Student: How does an antibody grip a surface crowded with carboxylates, broken up by a few histidines, basic residues and hydrophobic patches? That is the problem posed by this Rieske domain-containing protein from Propionibacteriales.

Target: MTAVEVATLDELVEGEALGIEIPGSEIEVALVRIGEEVFAITDECSHGKVRLSEGDVEVEQCRIECHLHGSRFDLRTGQALNLPATEPVPVYPTVIDGERILVDIDNPINNQEN

Starting Fv: VH: EVQLVESGGGLIQPGGSLRLSCAASGLIISRYAISWVRQAPGKGLEWVSVIFSRGETYYADSVKGRFTISRDNSKNTLYLQMNSLRAEDTAVYYCARLGSLRASWGQGTLVTVSS VL: DIQMTQSPSSLSASVGDRVTITCQASQDIYSNLNWYQQKPGKAPKLLIYDADNLKTGVPSRFSGSGSGTDFTFTISSLQPEDIATYYCQQGFDLPITFGQGTRLEIK

The predicted pose of the binder on its target:
Amino acid sequence: MTAVEVATLDELVEGEALGIEIPGSEIEVALVRIGEEVFAITDECSHGKVRLSEGDVEVEQCRIECHLHGSRFDLRTGQALNLPATEPVPVYPTVIDGERILVDIDNPINNQEN
Amino acid sequence: EVQLVESGGGLIQPGGSLRLSCAASGLIISRYAISWVRQAPGKGLEWVSVIFSRGETYYADSVKGRFTISRDNSKNTLYLQMNSLRAEDTAVYYCARLGSLRASWGQGTLVTVSS
Amino acid sequence: DIQMTQSPSSLSASVGDRVTITCQASQDIYSNLNWYQQKPGKAPKLLIYDADNLKTGVPSRFSGSGSGTDFTFTISSLQPEDIATYYCQQGFDLPITFGQGTRLEIK
């Protein structure tokens, strides 16, 4: 099991993203809390200039919008939902253990083998 | 509840300097792109500057070299240092999070540049 | 820079009328266009984001449409409280730019 603790639940505000550097890795993730679920998606917008955690979370649709360019990504699957983005982005498994949030960067949920 | 409160506006002569502040609550300004937007009396909106969460800054051509955006994360406060002020800089200055869904604007502070 | 051309610059209409304001971008901005309402002495208020999404709490008489370069803002049935200046804004790329504004008055 390669999941690492990255944050606690009380650091997350529902409907807002929190940008996190993964300990021991160059990978950065945006954590999003919706209800009792936490999603972990790459913090890199596929158009390059900004962190995805700077963007808007659409709680009801379970998606996040990049601050510039306006592409949206599904928080469960990482799928790009509108132009200009055309490629999915990594989404990672999360575990909530008490107050701790753990992320497994080695096994992306959406299997981005390309 | 997000609140953005601008201060520091006033009357200044051409060539002078002013520093505007934007105190934020309900929003951690270091996590988001926060902008200054200005509006001359009776005129439209003009974007002035932005600072991104990583600290990169960008400016409208009309203010490059004269204005500097910055922030103090420990005070959750955004600043705009305005130097070499000109009459055309007269405006209400807003700090704003220009997000699509969660846009937030302060009520503005008036800067008047006049002899 | 992306120029936003908003039309008309001013508009007078009666209560109950359908009001249409247009905005044209100088290049493709996909759907990254917002509409703001500004009343005298107040900060702008976001009504429509990403071309056609109504912000929560905004009355359903307001709507937006378009993509690419041509965008339309509509008030289906004008109300007295809709007297304001309306702005389109692109958020696609820096510098962020606004239309010139449309001042809306009641006859």

Tutor: Charges, hydrogen bonds and shape all need weighing. The structures and binding effects here are computed, not measured. Numbering runs sequentially along each chain, without an antibody scheme.

Student: Heavy-chain R31 packs on target L18, R54 pairs with target E28 near R51, and L101 holds target D56 through its backbone. Does R31M/R54Y/L101H lose affinity?

Tutor: Yes, predicted affinity falls sharply, and no reliable pose emerges. Removing two positive charges opposite an acidic surface may hurt, but no single mutation can be blamed.

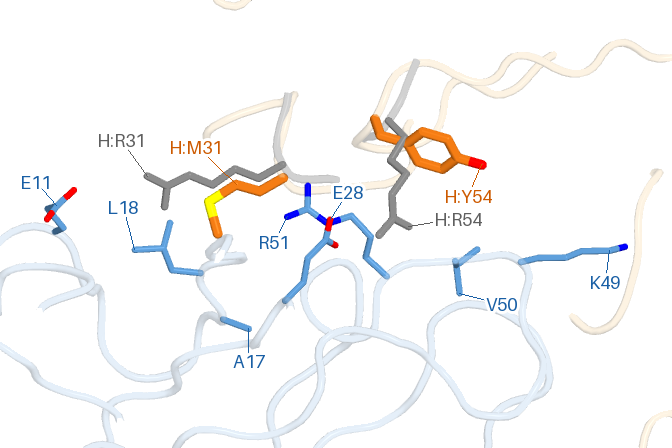
Heavy-chain R54Y/R31M overlaid on the earlier pose near target L18, E28 and R51, with old side chains gray, new ones orange and target residues blue. Each close-up shows one of several predicted models, with close polar atoms joined by dashes; the text follows the consensus of the predictions, so the two can differ.

Student: Light-chain framework Y49 only grazes target E58. Can I order Y49R without worrying about binding?

Tutor: Yes, predicted binding holds steady. The arginine forms salt bridges with target D56, E58 and E65, while heavy-chain Y32 loses its hydrogen bond to target E16. The cost of stripping water from charges may offset the gain. The starting design remains the current lead.

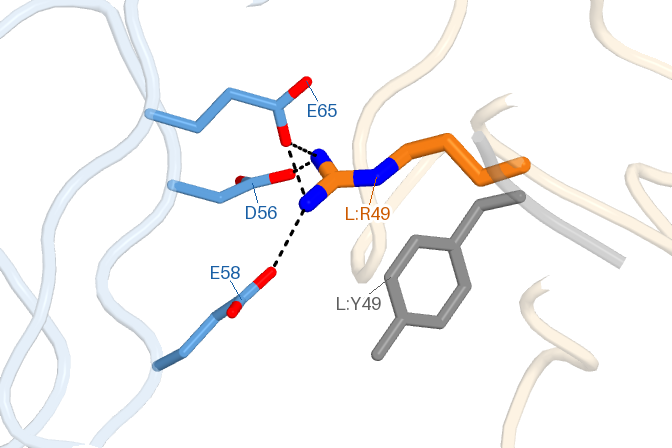
Light-chain Y49R with target D56, E58 and E65.

Student: Heavy-chain Y32 touches target E16 and E54. Light-chain G91 skims target H67 to H69, and D93 pairs with target K49. True or false: heavy-chain Y32F with light-chain G91V/D93N would outperform the current lead.

Tutor: False, it is predicted to underperform badly, with no dependable pose. A hydroxyl and a charge vanish as bulk arrives, so the cause is unresolved.

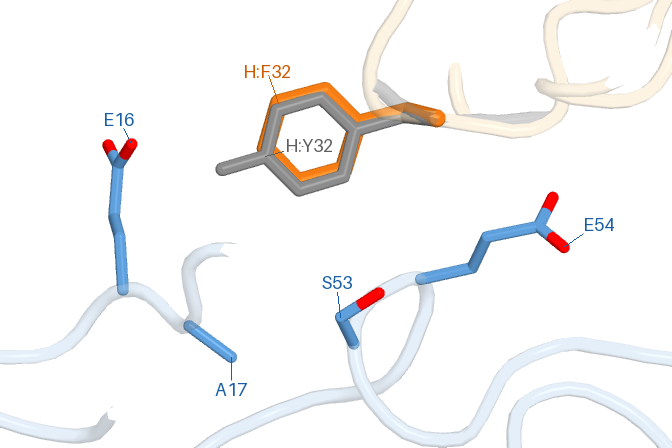
Heavy-chain Y32F overlaid on the earlier pose near target E16 and E54.

Student: Heavy-chain S53 packs against target E54 and hydrogen-bonds to it through the backbone. Is it correct that S53H outperforms the current lead?

Tutor: Incorrect; modelled binding is far worse and the pose uncertain. A ring probably cannot fit where serine sits so close to the target.

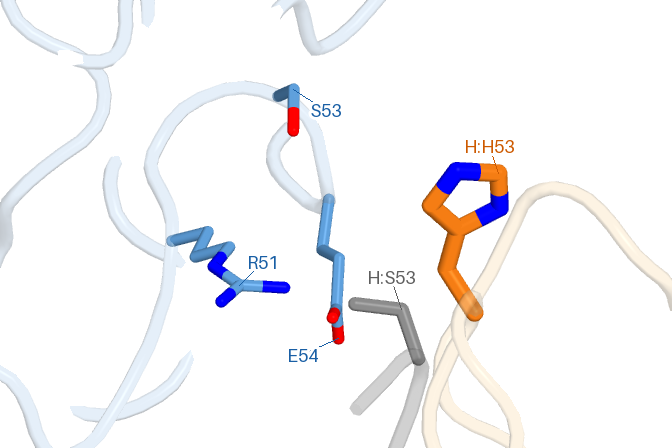
Heavy-chain S53H with target R51, S53 and E54.

Student: That serine meets target E54, while heavy-chain L98 and light-chain G91 brush target H67. What would you anticipate from heavy-chain S53E/L98Y with light-chain G91M?

Tutor: A steep predicted decline, without a trustworthy pose. Glutamate would bring bulk and like charge beside target E54, though the other mutations may contribute.

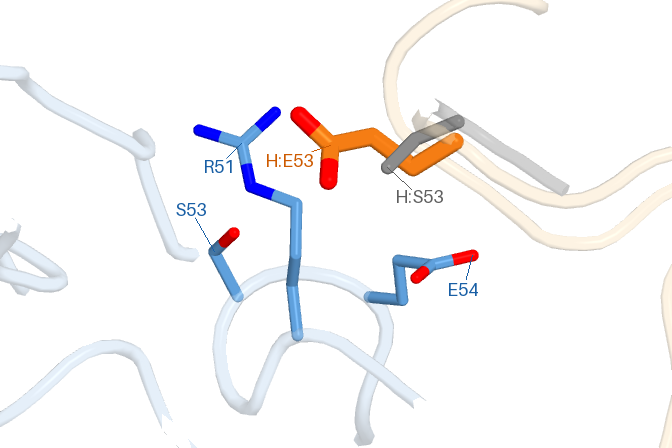
Heavy-chain S53E overlaid on the earlier pose near target R51 and E54.

Student: Heavy-chain R102 hydrogen-bonds to the backbone of target G15. Does R102F lose affinity?

Tutor: Yes, predicted affinity drops, and the pose is unsettled. An aromatic ring may suit this polar spot poorly.

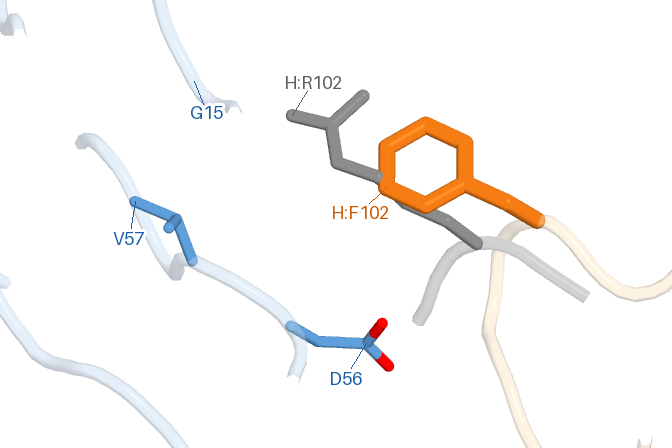
Heavy-chain R102F with target G15, D56 and V57.

Student: Heavy-chain A33 contacts target E54 and H67, L98 grazes that histidine, and L101 rests on target D56. Can I safely order A33F/L98N/L101R?

Tutor: No, binding is expected to drop heavily, and no convincing pose appears. Phenylalanine could crowd the close backbone approach to target E54, but that is one possibility among several.

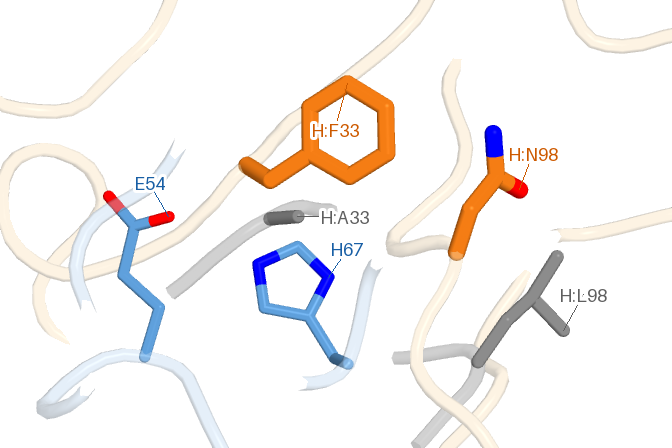
Heavy-chain A33F/L98N with target E54 and H67.

Student: Heavy-chain A33 packs on target H67, light-chain N53 has no steady partner, and light-chain G91 hardly reaches target H67 to H69. True or false: heavy-chain A33G with light-chain N53D/G91K would outperform the current lead.

Tutor: True, it is predicted to bind better and becomes the current lead. Heavy-chain G33 keeps the backbone bond to target E54. Light-chain D53 pairs with target R72, K91 pairs with target E65, and light-chain N32 gains bonds to the backbone of target H69 and G70. Charge matching plausibly helps, but the three mutations share the credit.

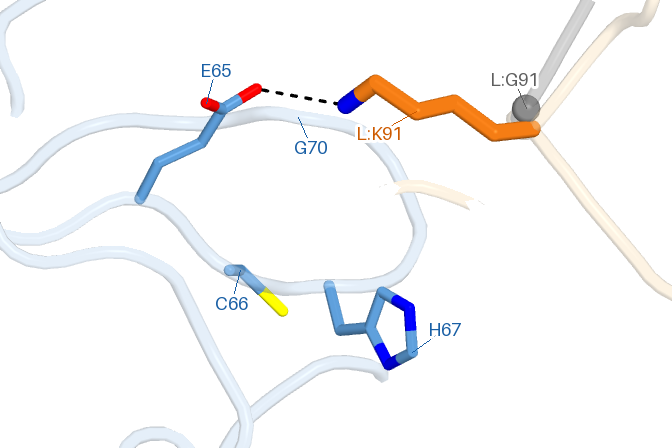
Light-chain G91K with target E65, C66, H67 and G70.

Student: Light-chain Y30 lies against target L83 and P84. Is it correct that Y30R outperforms this current lead?

Tutor: Incorrect; it underperforms in the prediction. Arginine scarcely reaches target L83, suggesting that this hydrophobic patch prefers a ring's broad face.

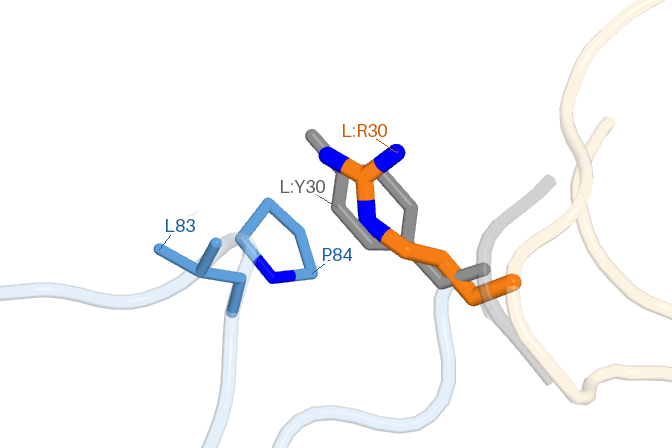
Light-chain Y30R with target L83 and P84.

Student: Heavy-chain R54 pairs with target E28, and L98 makes a backbone bond to target H67. Light-chain F92 packs on target H69 and P84 and bonds to H69, backbone to backbone. What would you anticipate from heavy-chain R54K/L98Y with light-chain F92T?

Tutor: A predicted decline. Lysine keeps the salt bridge, but tyrosine only packs on target H67, and threonine barely meets target L68 and H69. Light-chain N32 also loses its bond to target G70. The looser hold on this histidine loop is the likelier cause.

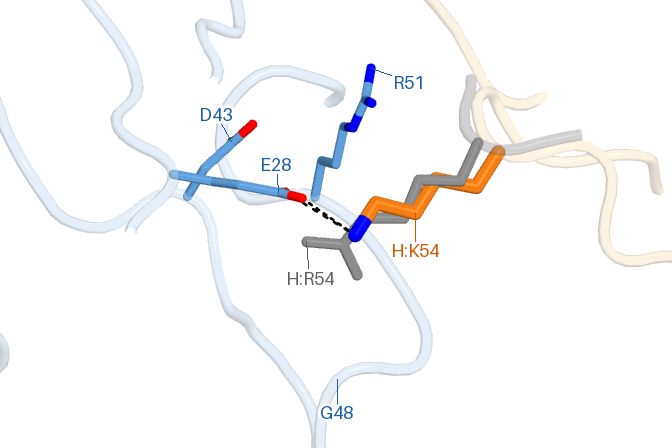
Heavy-chain R54K with target E28, D43 and R51.

Student: Heavy-chain Y32 sits by target E54. Light-chain Y30 covers target L83 and P84, and N32 bonds to target H69 and G70. Does heavy-chain Y32Q with light-chain Y30S/N32R lose affinity?

Tutor: Yes, the predicted loss is large, with no credible pose. Two rings disappear and a long side chain arrives beside the target loop, any of which could contribute.

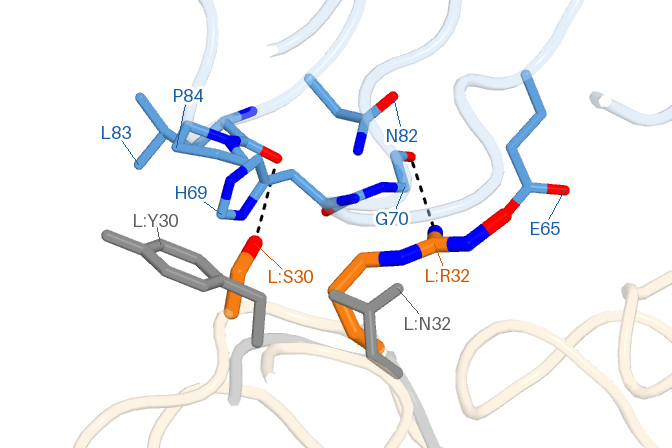
Light-chain N32R/Y30S with target H69, G70, L83 and P84.

Student: Light-chain D53 forms a salt bridge with target R72. Can I order D53K without risking binding?

Tutor: Yes, modelled binding stays level, even with lysine near a like charge. That bridge therefore seems to have added little to the earlier gain. The current lead keeps aspartate.

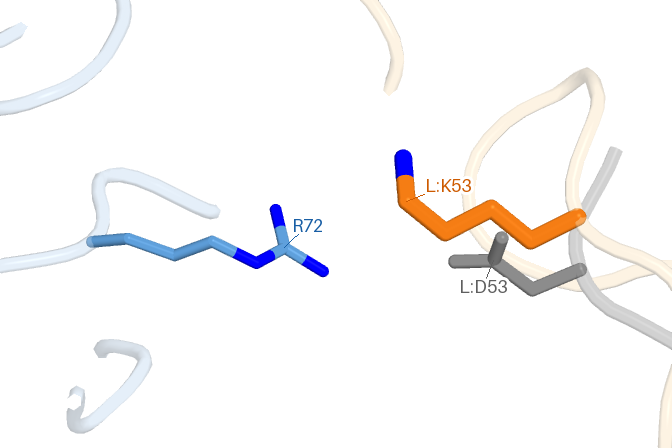
Light-chain D53K with target R72.

Student: Heavy-chain R102 still bonds to target G15. True or false: R102D would outperform the current lead.

Tutor: False, the two are predicted to tie. Aspartate finds no steady partner, while heavy-chain R97 gains a bond to the backbone of target E54. Arginine's bond looks dispensable, so phenylalanine's trouble may lie in the ring itself.

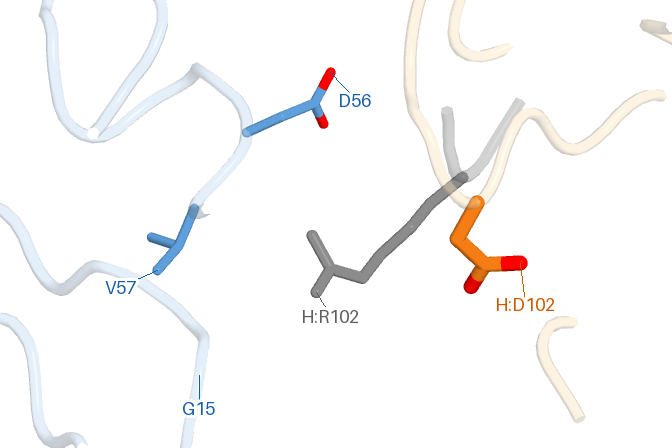
Heavy-chain R102D with target G15, D56 and V57.

Student: Is it correct that heavy-chain R102E, replacing the same contact with target G15, outperforms the current lead?

Tutor: Incorrect; predicted performance is on par. Glutamate also makes no lasting contact, perhaps staying in solvent. Neither acid is carried forward.

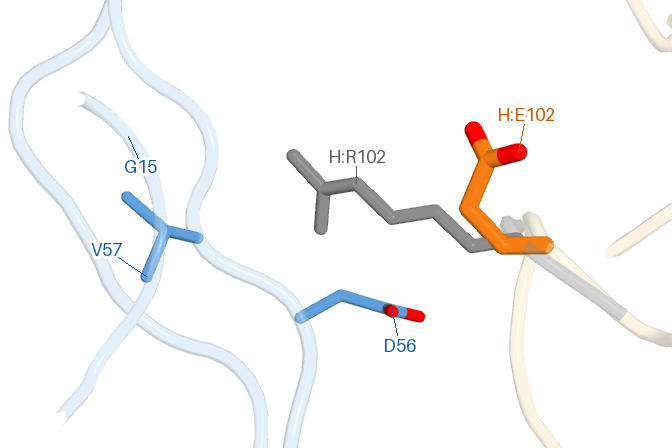
Heavy-chain R102E with target G15, D56 and V57.

Student: Light-chain D93 pairs with target K49. What would you anticipate from D93E?

Tutor: Essentially no predicted change, so aspartate stays. Glutamate loses the bridge and just brushes target L68. The bridge may be worth little, or new packing by heavy-chain F52 and light-chain N32 on the target's histidines may compensate.

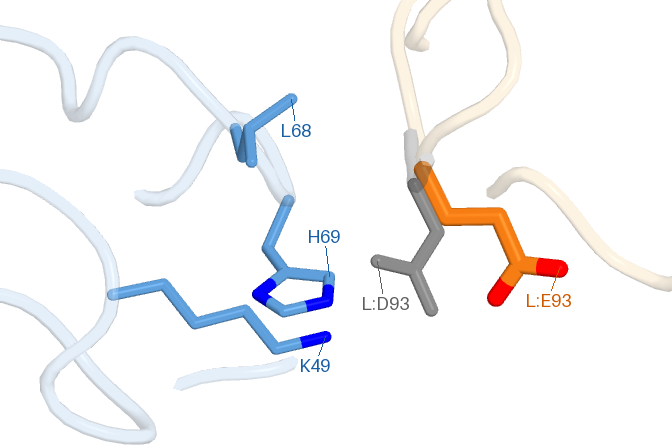
Light-chain D93E with target K49, L68 and H69.

Student: Light-chain N32 hydrogen-bonds to the backbone of target H69 and G70. Does N32T lose affinity?

Tutor: No, it gains predicted affinity and becomes the current lead. Threonine gives up those bonds and packs on target H69. Heavy-chain R31, R97 and S100 gain hydrogen bonds to target E11, G55 and E65, respectively, so the compact side chain may let the whole Fv seat better.

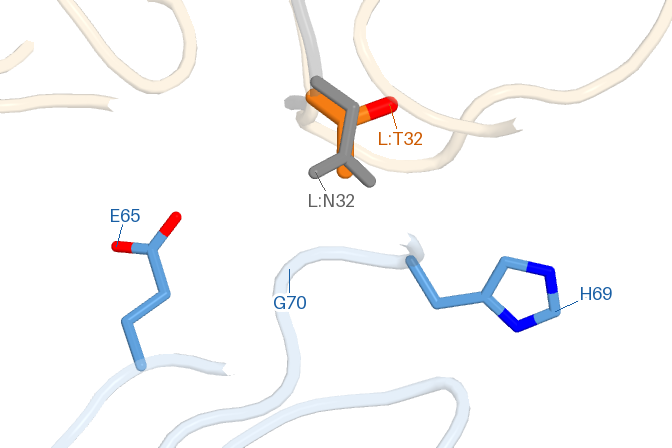
Light-chain N32T with target E65, H69 and G70.

Student: Heavy-chain R102 now bonds to target G15, D56 and V57. Can I order R102N without worrying?

Tutor: Yes, binding is expected to hold steady, though the current lead stands. Asparagine keeps the packing and backbone bond to target D56, while neighbouring heavy-chain L101 loses its own bond there. The position appears to tolerate varied polar side chains.

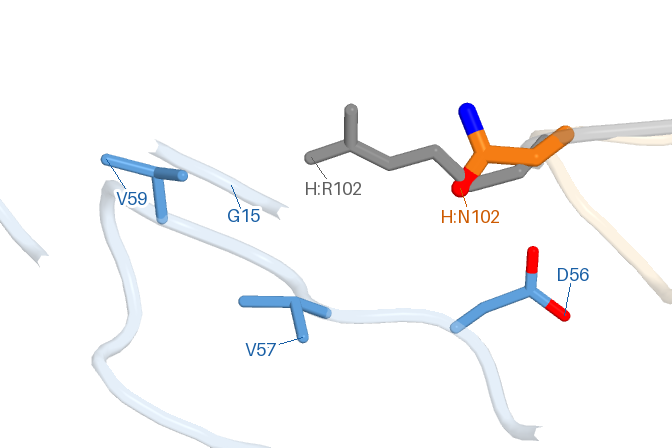
Heavy-chain R102N with target G15, D56 and V57.

Student: Which design is best overall?

Tutor: The one with heavy-chain A33G and light-chain N32T/N53D/G91K. It is predicted to bind far better than the start, with moderate confidence in its interface.

Final Fv: VH: EVQLVESGGGLIQPGGSLRLSCAASGLIISRYGISWVRQAPGKGLEWVSVIFSRGETYYADSVKGRFTISRDNSKNTLYLQMNSLRAEDTAVYYCARLGSLRASWGQGTLVTVSS VL: DIQMTQSPSSLSASVGDRVTITCQASQDIYSTLNWYQQKPGKAPKLLIYDADDLKTGVPSRFSGSGSGTDFTFTISSLQPEDIATYYCQQKFDLPITFGQGTRLEIK

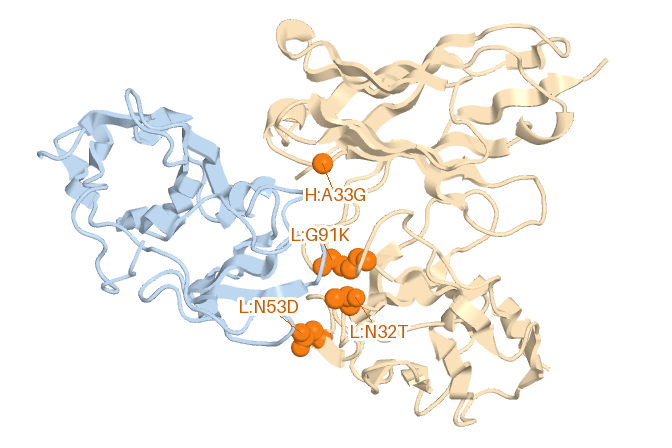
The final complex, with the target pale blue, the binder pale orange and side chains that differ from the start as orange spheres.

Student: What does this target want from a binder?

Tutor: The predictions favor small residues at heavy-chain 33 and 53, whose backbones bond to target E54. Heavy-chain R54 and R97 meet target carboxylates, and heavy-chain 100 to 102 grip target D56. Light-chain K91 pairs with target E65, although its benefit is never isolated.

They also favor an aromatic at light-chain 30 over target L83 and P84, compact threonine at light-chain 32 against target H69 and, less certainly, phenylalanine at light-chain 92. Avoid bulk at heavy-chain 53, phenylalanine at heavy-chain 102 and trading away the light-chain rings. Do not count on salt bridges alone: adding them at light-chain 49, or losing them at light-chain 53 or 93, leaves predicted binding about the same.